# Sequence variation at a nanobody interface with an Actinomadura Ig-like domain protein

The target is an Ig-like domain-containing protein from Actinomadura, and the binder is a nanobody of 118 residues, numbered sequentially rather than by an antibody scheme.

Target sequence: MRSLTALFLLLCAACTSHDPPKAAQPKPGPCESGDVTLTARRGERPPPLCLTVGAVLRVVAEPSSRQPWSPLTSTDEQVLSCVSRPGSEGTITATCTARRPGRATVATVTAPFPGDPRGPAQFRWTRQIEVVAHGRA

Starting nanobody sequence: QVQLQESGGGLVQPGGSLRLSCAASGSISSINIMGWYRQVPGKERELVATINSAGDTVFADSARGRFTISRGNAKNTVYLQMNNLKPEDTAVYYCWSLRIPPGFTDTWGQGTQVTVSS

Structure prediction before any mutation:
């Protein structure tokens, strides 16, 4: 009696051996671990940015003299802590530090447009930030 | 679901001072930026000052050096101290707040009149 049953069992074993690991921690591609500088521009919708804990994000908003940018804010200061300073010509410069794993959105808005009292009164800029534990896979 | 209540407006002589207050209520836990805008009849609504949850501020050029903005201890109240007031500061002053999650949600107060007149 030849190994046909054993070959069939090997096929079943191969089907079950080393199941694909559950996505316990799906990670995007490599994340930035150093200093990252971005320019915030009107009408821009940048893709999410991945940072490792300890990374520093600098955001510089384009000039906007008539409609100054607001101080940049983070939706979760425990994940991504930001400090903003106004500059000349309505610019804003912010330095953000990735503190712990999680997600945060950084955002700034301009002052209202002249002549639009009822519509969206300002331009809005956001960037979604994902912070991961240090070390690349 | 955020409501803003302004107070502190009124009539003042040139060179005088006023302190505006704005109290936020409702779903306030995610208010990220608060501030003040103003509107002169027949003109566009313009920025006066903003402050974020970290305490960083931005002022319009017309306000810088004369006005200060601060938050109360619970961070749901914003104050505008206006000093050395001029007739051109006469306007309706609106409190404004921005809540980022979910989405971007602006909330405006009903406004408080400031009149600077001799």
């Amino acid at each position: 009696m030849r190994s046909l049953t054993a070959l069939f069992l090997l096929l079943c074993a191969a089907c079950t051996s080393h199941d694909p690991p559950k996505a316990a921690q799906p990670k995007p591609g490599p994340c930035e671990s150093g200093d990252v500088t971005l320019t915030a521009r009107r009408g821009e919708r940048p893709p999410p940015l991945c940072l490792t804990v300890g990374a520093v994000l600098r955001v510089v908003a384009e000039p906007s003299s008539r409609q100054p940018w607001s101080p940049l804010t983070s939706t979760d200061e425990q994940v991504l802590s930001c400090v903003s300073r106004p500059g000349s010509e309505g610019t804003i410069t912010a330095t953000c530090t990735a503190r712990r794993p999680g997600r945060a959105t950084v955002a700034t808005v301009t002052a209202p447009f002249p002549g639009d009292p009822r519509g969206p009164a300002q331009f809005r800029w956001t960037r979604q930030i994902e912070v991961v534990a240090h070390g690349r896979a | 679901q955020v409501q803003l209540q302004e107070s502190g407006g009124g009539l003042v002589q040139p060179g005088g001072s006023l302190r505006l207050s704005c109290a936020a209520s409702g779903s306030i836990s995610s208010i990220n930026i608060m501030g003040w805008y103003r509107q002169v009849p027949g003109k566009e609504r313009e920025l006066v000052a903003t402050i974020n949850s970290a305490g960083d501020t931005v002022f319009a050029d017309s306000a810088r050096g004369r006005f200060t903005i601060s938050r109360g201890n619970a961070k749901n109240t914003v104050y505008l101290q206006m000093n050395n007031l001029k007739p051109e500061d006469t306007a309706v002053y609106y409190c404004w707040s921005l809540r980022i999650p979910p989405g971007f949600t602006d909330t405006w107060g009903q406004g408080t009149q400031v009149t600077v007149s001799s």

All structures and rankings here are computed, and no effect described below has been checked at the bench.

In the modelled complex, the starting design sits across a largely uncharged surface. From CDR1, N32 packs against target T73. In CDR2, N52, D56 and V58 gather around target P71; the N52 side chain hydrogen-bonds to the backbone of L72, and that of D56 to the backbone of S84. In CDR3, L98 and F104 meet target V109, with F104 also touching R124 and T126, while I100 lies on A107 and P101 on T75. Framework residues Y37 and L47 contact A111 and P68. This design is the first reference; each variant is compared with the reference of its moment.

## 1. N32->S and F104->L

This variant is expected to leave affinity essentially unchanged, and the reference stays. S32 still packs on target T73. L104 gives up V109 but keeps R124 and T126, and its backbone hydrogen-bonds to R124. Leucine is smaller than phenylalanine yet still hydrophobic, which may be why the exchange is tolerated here.

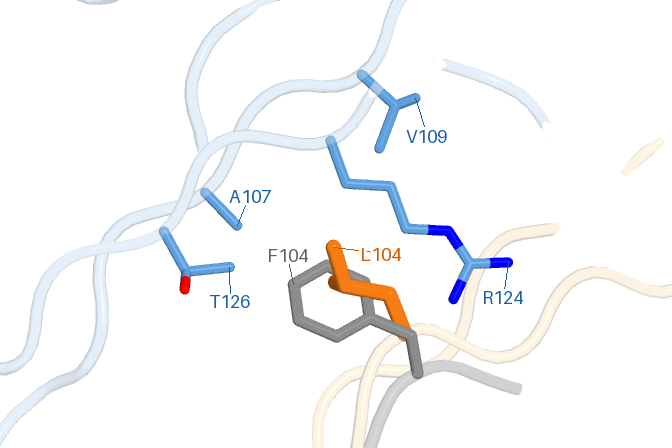
Close-up of F104->L near target A107, V109, R124 and T126, with the old side chain gray, the new one orange and the target blue. These views use one predicted model apiece and draw its polar contacts as dashes; some don't hold up in repeat predictions, and the text doesn't count them.

## 2. T57->W and F104->Q

The pair ranks lower than the reference and is not retained. T57 only grazes target P71 and P86, whereas F104 packs on V109, R124 and T126. The variant has no dependable modelled pose, so its new contacts cannot be read. Polar glutamine probably suits the V109 side of this site less well than an aromatic ring, though the two substitutions are not separated.

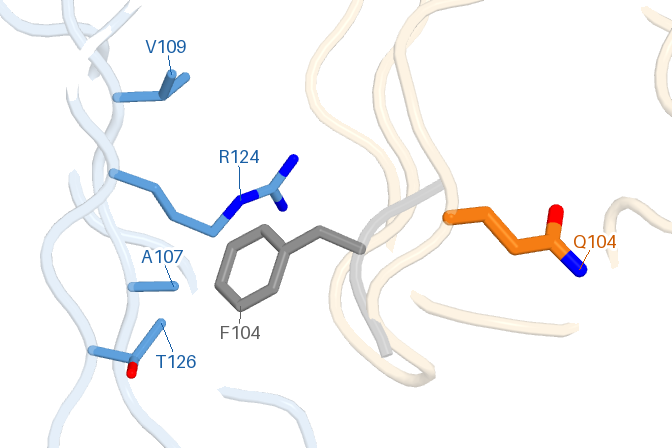
Close-up of F104->Q with target A107, V109, R124 and T126.

## 3. S53->T and L98->R

Together these substitutions are expected to reduce affinity greatly; the reference stands. S53 has no steady partner on the target, while L98 packs on V109. A positive charge facing the hydrophobic V109 is a plausible reason for the loss, but the model gives no reliable placement for either new side chain.

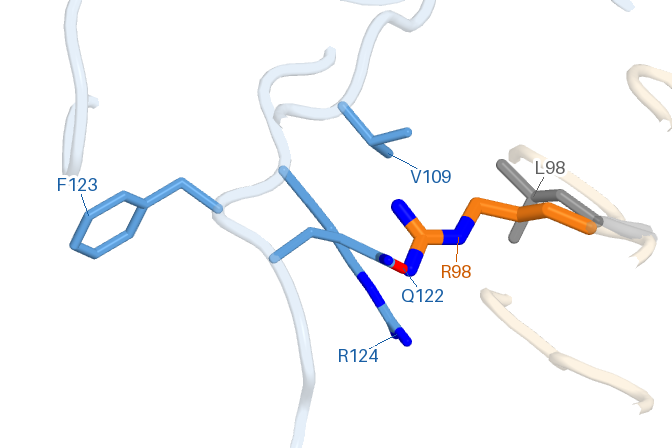
Close-up of L98->R, laid onto the earlier design's pose, with target V109, Q122, F123 and R124.

## 4. L98->N and F104->M

This variant ranks far lower, so neither substitution is carried forward. Both original side chains pack on target V109, and F104 also covers R124 and T126. Asparagine replaces a hydrophobic group with a polar one, a likely handicap beside valine. How much methionine contributes cannot be told, as the pose is uncertain.

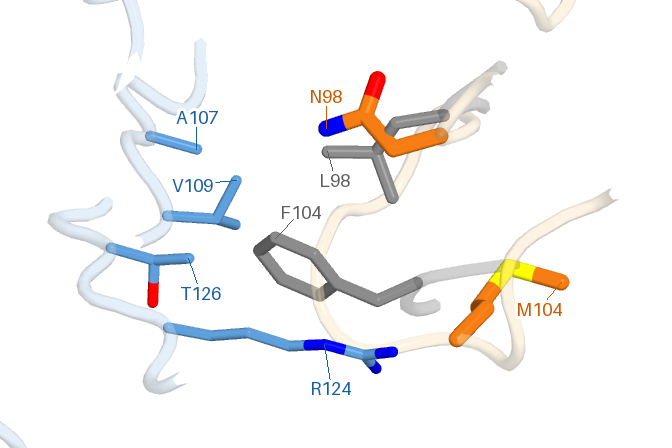
Close-up of L98->N and F104->M, laid onto the earlier design's pose, with target A107, V109, R124 and T126.

## 5. T50->E and F104->L

A large reduction in affinity is expected, and the reference is unchanged. T50, in CDR2, lies lightly against target S70 and P71. F104->L ranks level with the reference when paired with N32->S, so suspicion falls on glutamate, whose negative charge has no evident partner there. This remains an inference, since the complex is not modelled with confidence.

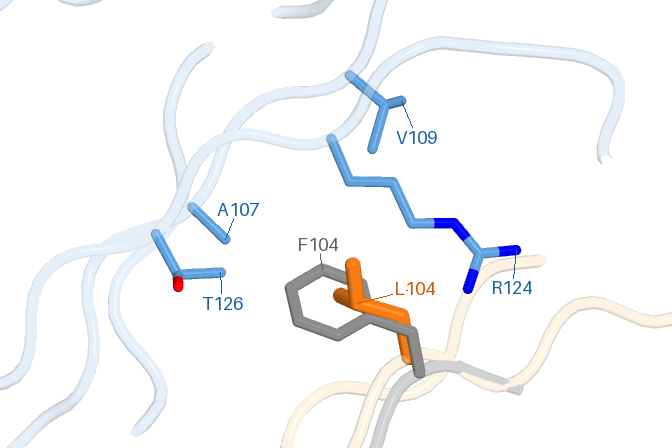
Close-up of F104->L, laid onto the earlier design's pose, with target A107, V109, R124 and T126.

## 6. T57->N and V58->S

The variant ranks far lower than the reference, which is kept. V58 packs on target P71, and its neighbor T57 makes only slight contact with P71 and P86. Serine is smaller and more polar than valine, so it probably covers the proline less well. The predicted pose is too unsure to show what replaces the lost contact, or to divide the effect between the two positions.

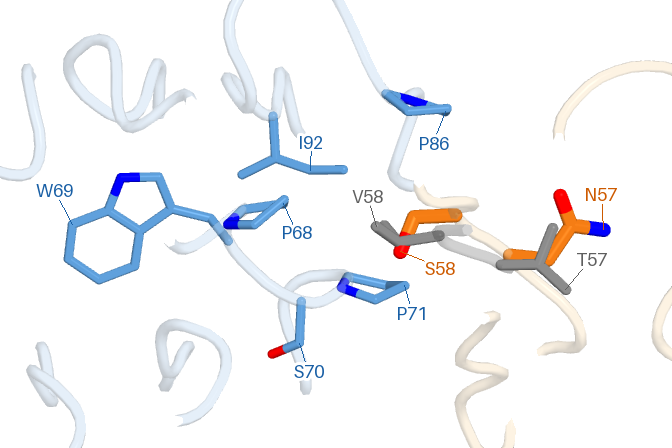
Close-up of T57->N and V58->S with target P68, W69, S70, P71, P86 and I92.

## 7. T50->R

This single substitution is expected to reduce affinity greatly, and it is not adopted. Threonine touches target S70 and P71 only lightly, so little contact is there to lose. The likelier problem is what arrives: a long, positively charged side chain beside residues that offer it no opposite charge. No trustworthy pose is available to confirm this.

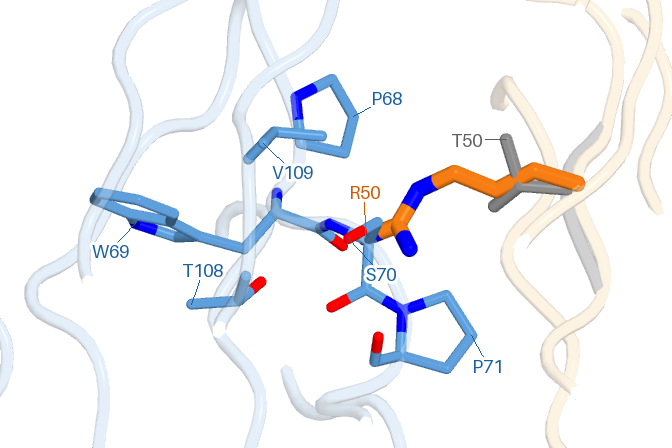
Close-up of T50->R, laid onto the earlier design's pose, with target P68, W69, S70, P71, T108 and V109.

## 8. N52->L and A54->Y

The pair ranks far lower, leaving the reference in place. N52 packs on target P71 while its side chain hydrogen-bonds to the backbone of L72; A54 lies just at the edge of C82. Leucine cannot make a side-chain hydrogen bond, which may account for part of the loss. The bulk of tyrosine could also matter, and the model does not resolve the question.

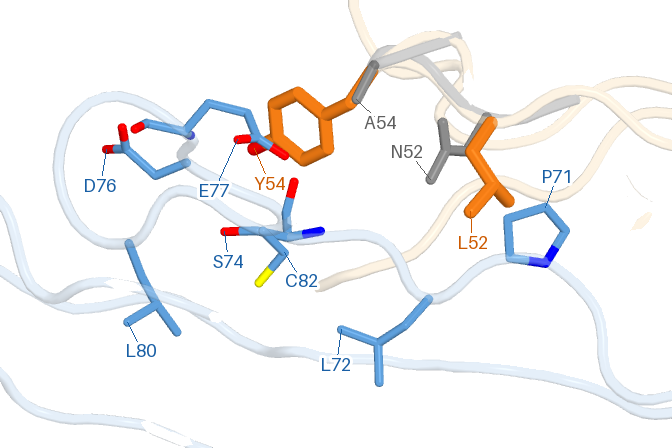
Close-up of N52->L and A54->Y, laid onto the earlier design's pose, with target P71, L72, S74, D76, E77, L80 and C82.

## 9. S53->T and P101->D

This variant is expected to enhance affinity, and both substitutions enter the reference. T53 gains a faint contact with target T73, whereas D101 touches T75 more lightly than P101 does. These contacts do not explain the improvement, nor do they show which substitution matters.

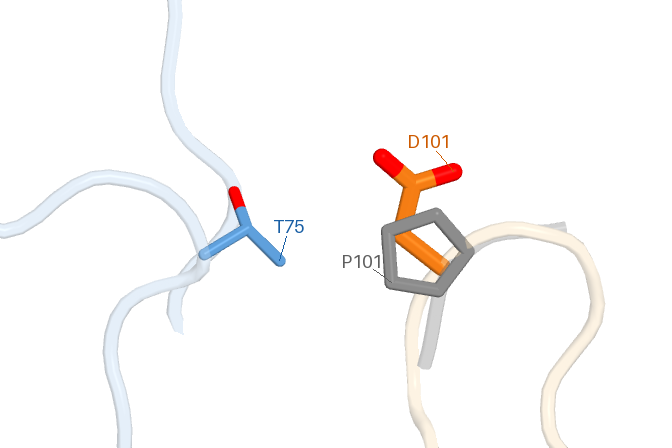
Close-up of P101->D with target T75.

## 10. S30->G and I100->V

The pair ranks higher, and the reference now includes both. Residue 30 has no steady target contact before or after. V100 keeps the packing of I100 on target T75 and A107 but loses T73. The smaller side chain remains hydrophobic, which fits its surroundings, yet the contacts alone do not account for the gain.

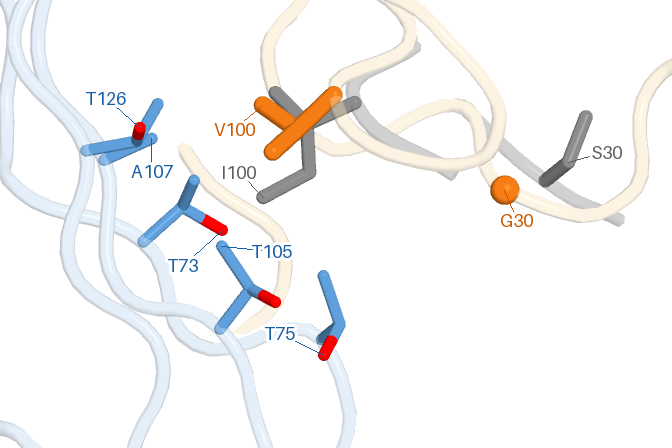
Close-up of S30->G and I100->V with target T73, T75, T105, A107 and T126.

## 11. I33->L

Affinity is expected to improve with this lone substitution, which joins the reference. I33 packs on target T73; L33 reaches S70 as well. Nearby, D56 regains packing on P71 but loses a hydrogen bond to S84. Leucine has the same size and hydrophobicity class as isoleucine but a different shape, which probably allows the wider contact.

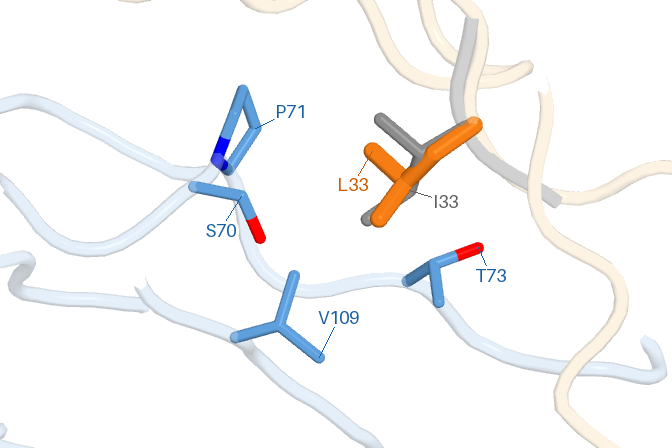
Close-up of I33->L with target S70, P71, T73 and V109.

## 12. V100->W and D101->S

This variant ranks far lower, and the reference keeps V100 and D101. Valine packs on target T73 and A107, while aspartate only brushes T75 and T105. Tryptophan is much larger than valine and may not fit this space. D101->S also removes a negative charge, and without a reliable pose the two effects cannot be separated.

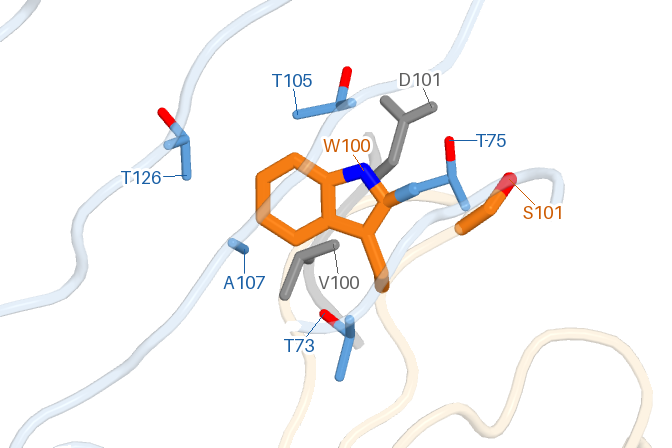
Close-up of V100->W and D101->S with target T73, T75, T105, A107 and T126.

## 13. T50->W and T57->I

The pair is expected to enhance affinity, and both substitutions are carried forward. The slight contact of T50 becomes broad packing by W50 on target P68, W69, S70, P71, T110 and A111, whereas I57 touches P71 and P86 as lightly as T57 does. A large aromatic surface among prolines and W69 is a reasonable explanation, although I57 cannot be excluded as a contributor. In exchange, Y37 leaves A111 and L47 leaves P68.

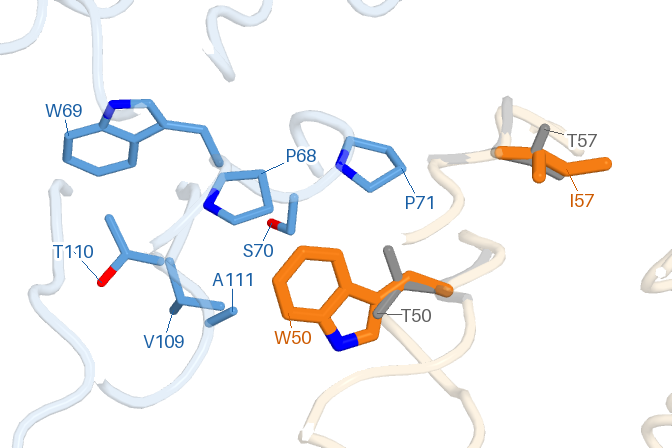
Close-up of T50->W and T57->I with target P68, W69, S70, P71, V109, T110 and A111.

## 14. N52->I and F104->Y

A large loss of affinity is expected, and the reference is retained. N52 holds target P71 and the backbone of L72; F104 packs on A107, V109, R124 and T126. Isoleucine, like leucine, lacks a side chain able to hydrogen-bond to L72, a probable cost. Tyrosine's added hydroxyl may also be unwelcome, but the pose is not dependable enough to tell.

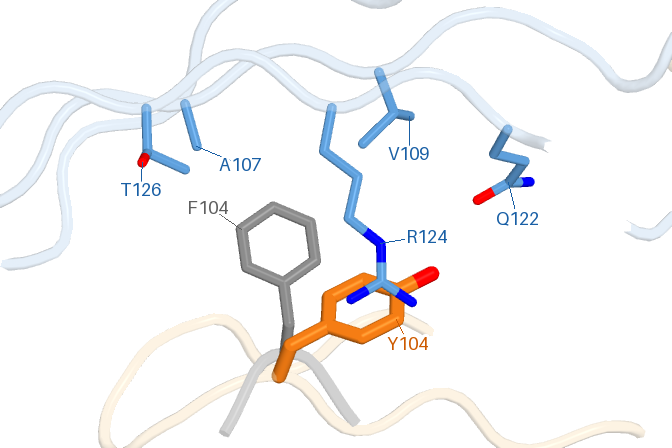
Close-up of F104->Y, laid onto the earlier design's pose, with target A107, V109, Q122, R124 and T126.

## 15. D56->R

This single substitution ranks far lower and is not adopted. D56 packs on target P71, V83 and S84 and hydrogen-bonds to S84. R56 keeps only V83 among these, gains a salt bridge with target E77, and lies near the binder's own R99. The pose shifts, and W50 loses W69 and S70. The new salt bridge apparently does not repay these losses, and repulsion between the two arginines may add to them.

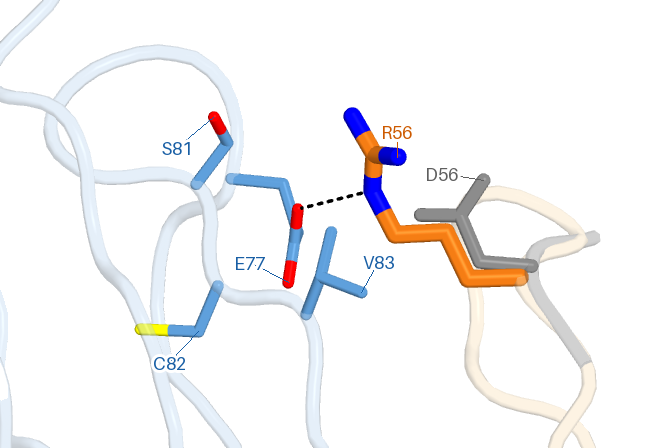
Close-up of D56->R, with the old binder laid onto the new pose, beside target E77, S81, C82 and V83.

## The final design and what the target favors

The last reference, and the best design overall, carries S30->G, I33->L, T50->W, S53->T, T57->I, I100->V and P101->D. It ranks far higher than the starting design, with a confidently modelled interface.

Final nanobody sequence: QVQLQESGGGLVQPGGSLRLSCAASGSISGINLMGWYRQVPGKERELVAWINTAGDIVFADSARGRFTISRGNAKNTVYLQMNNLKPEDTAVYYCWSLRVDPGFTDTWGQGTQVTVSS

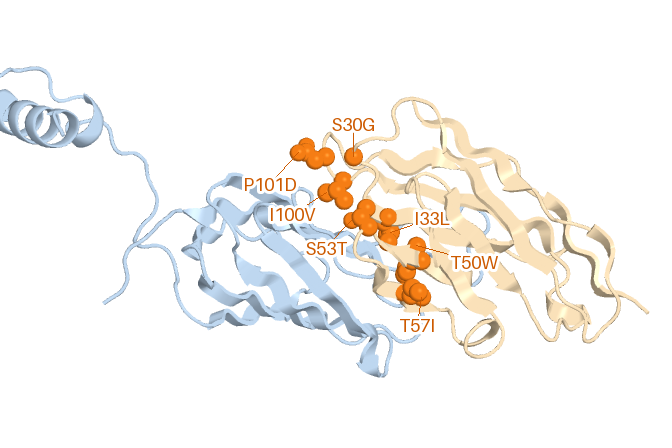
The whole final complex, with the target pale blue, the binder pale orange and the side chains that differ from the start shown as orange spheres.

The predictions favor a binder that covers the target's proline-rich loop, P68 to T73, with hydrophobic and aromatic surface. Position 50 is central: tryptophan packs broadly there in a favorable pair, while arginine alone, and glutamate in a pair, accompany large losses. Leucine at 33 is supported by a substitution tested singly. Valine at 58 suits P71 and P86, though the case against serine rests on one pair.

Polar groups have specific places. Asparagine at 52 reaches the backbone of L72, and both variants that replace it with a hydrophobic residue rank far lower, each alongside a second change. Aspartate at 56 serves S84, and reversing its charge is clearly disfavored.

Around A107, V109 and T126, CDR3 should present compact hydrophobic or aromatic side chains: leucine at 98, valine at 100 and phenylalanine at 104. Leucine at 104 is tolerated in one pair; glutamine, methionine and tyrosine appear only in variants that rank lower. Polar or charged residues at 98 and tryptophan at 100 are best avoided, with the caution that each was modelled alongside another substitution. The benefit of aspartate at 101 remains unexplained.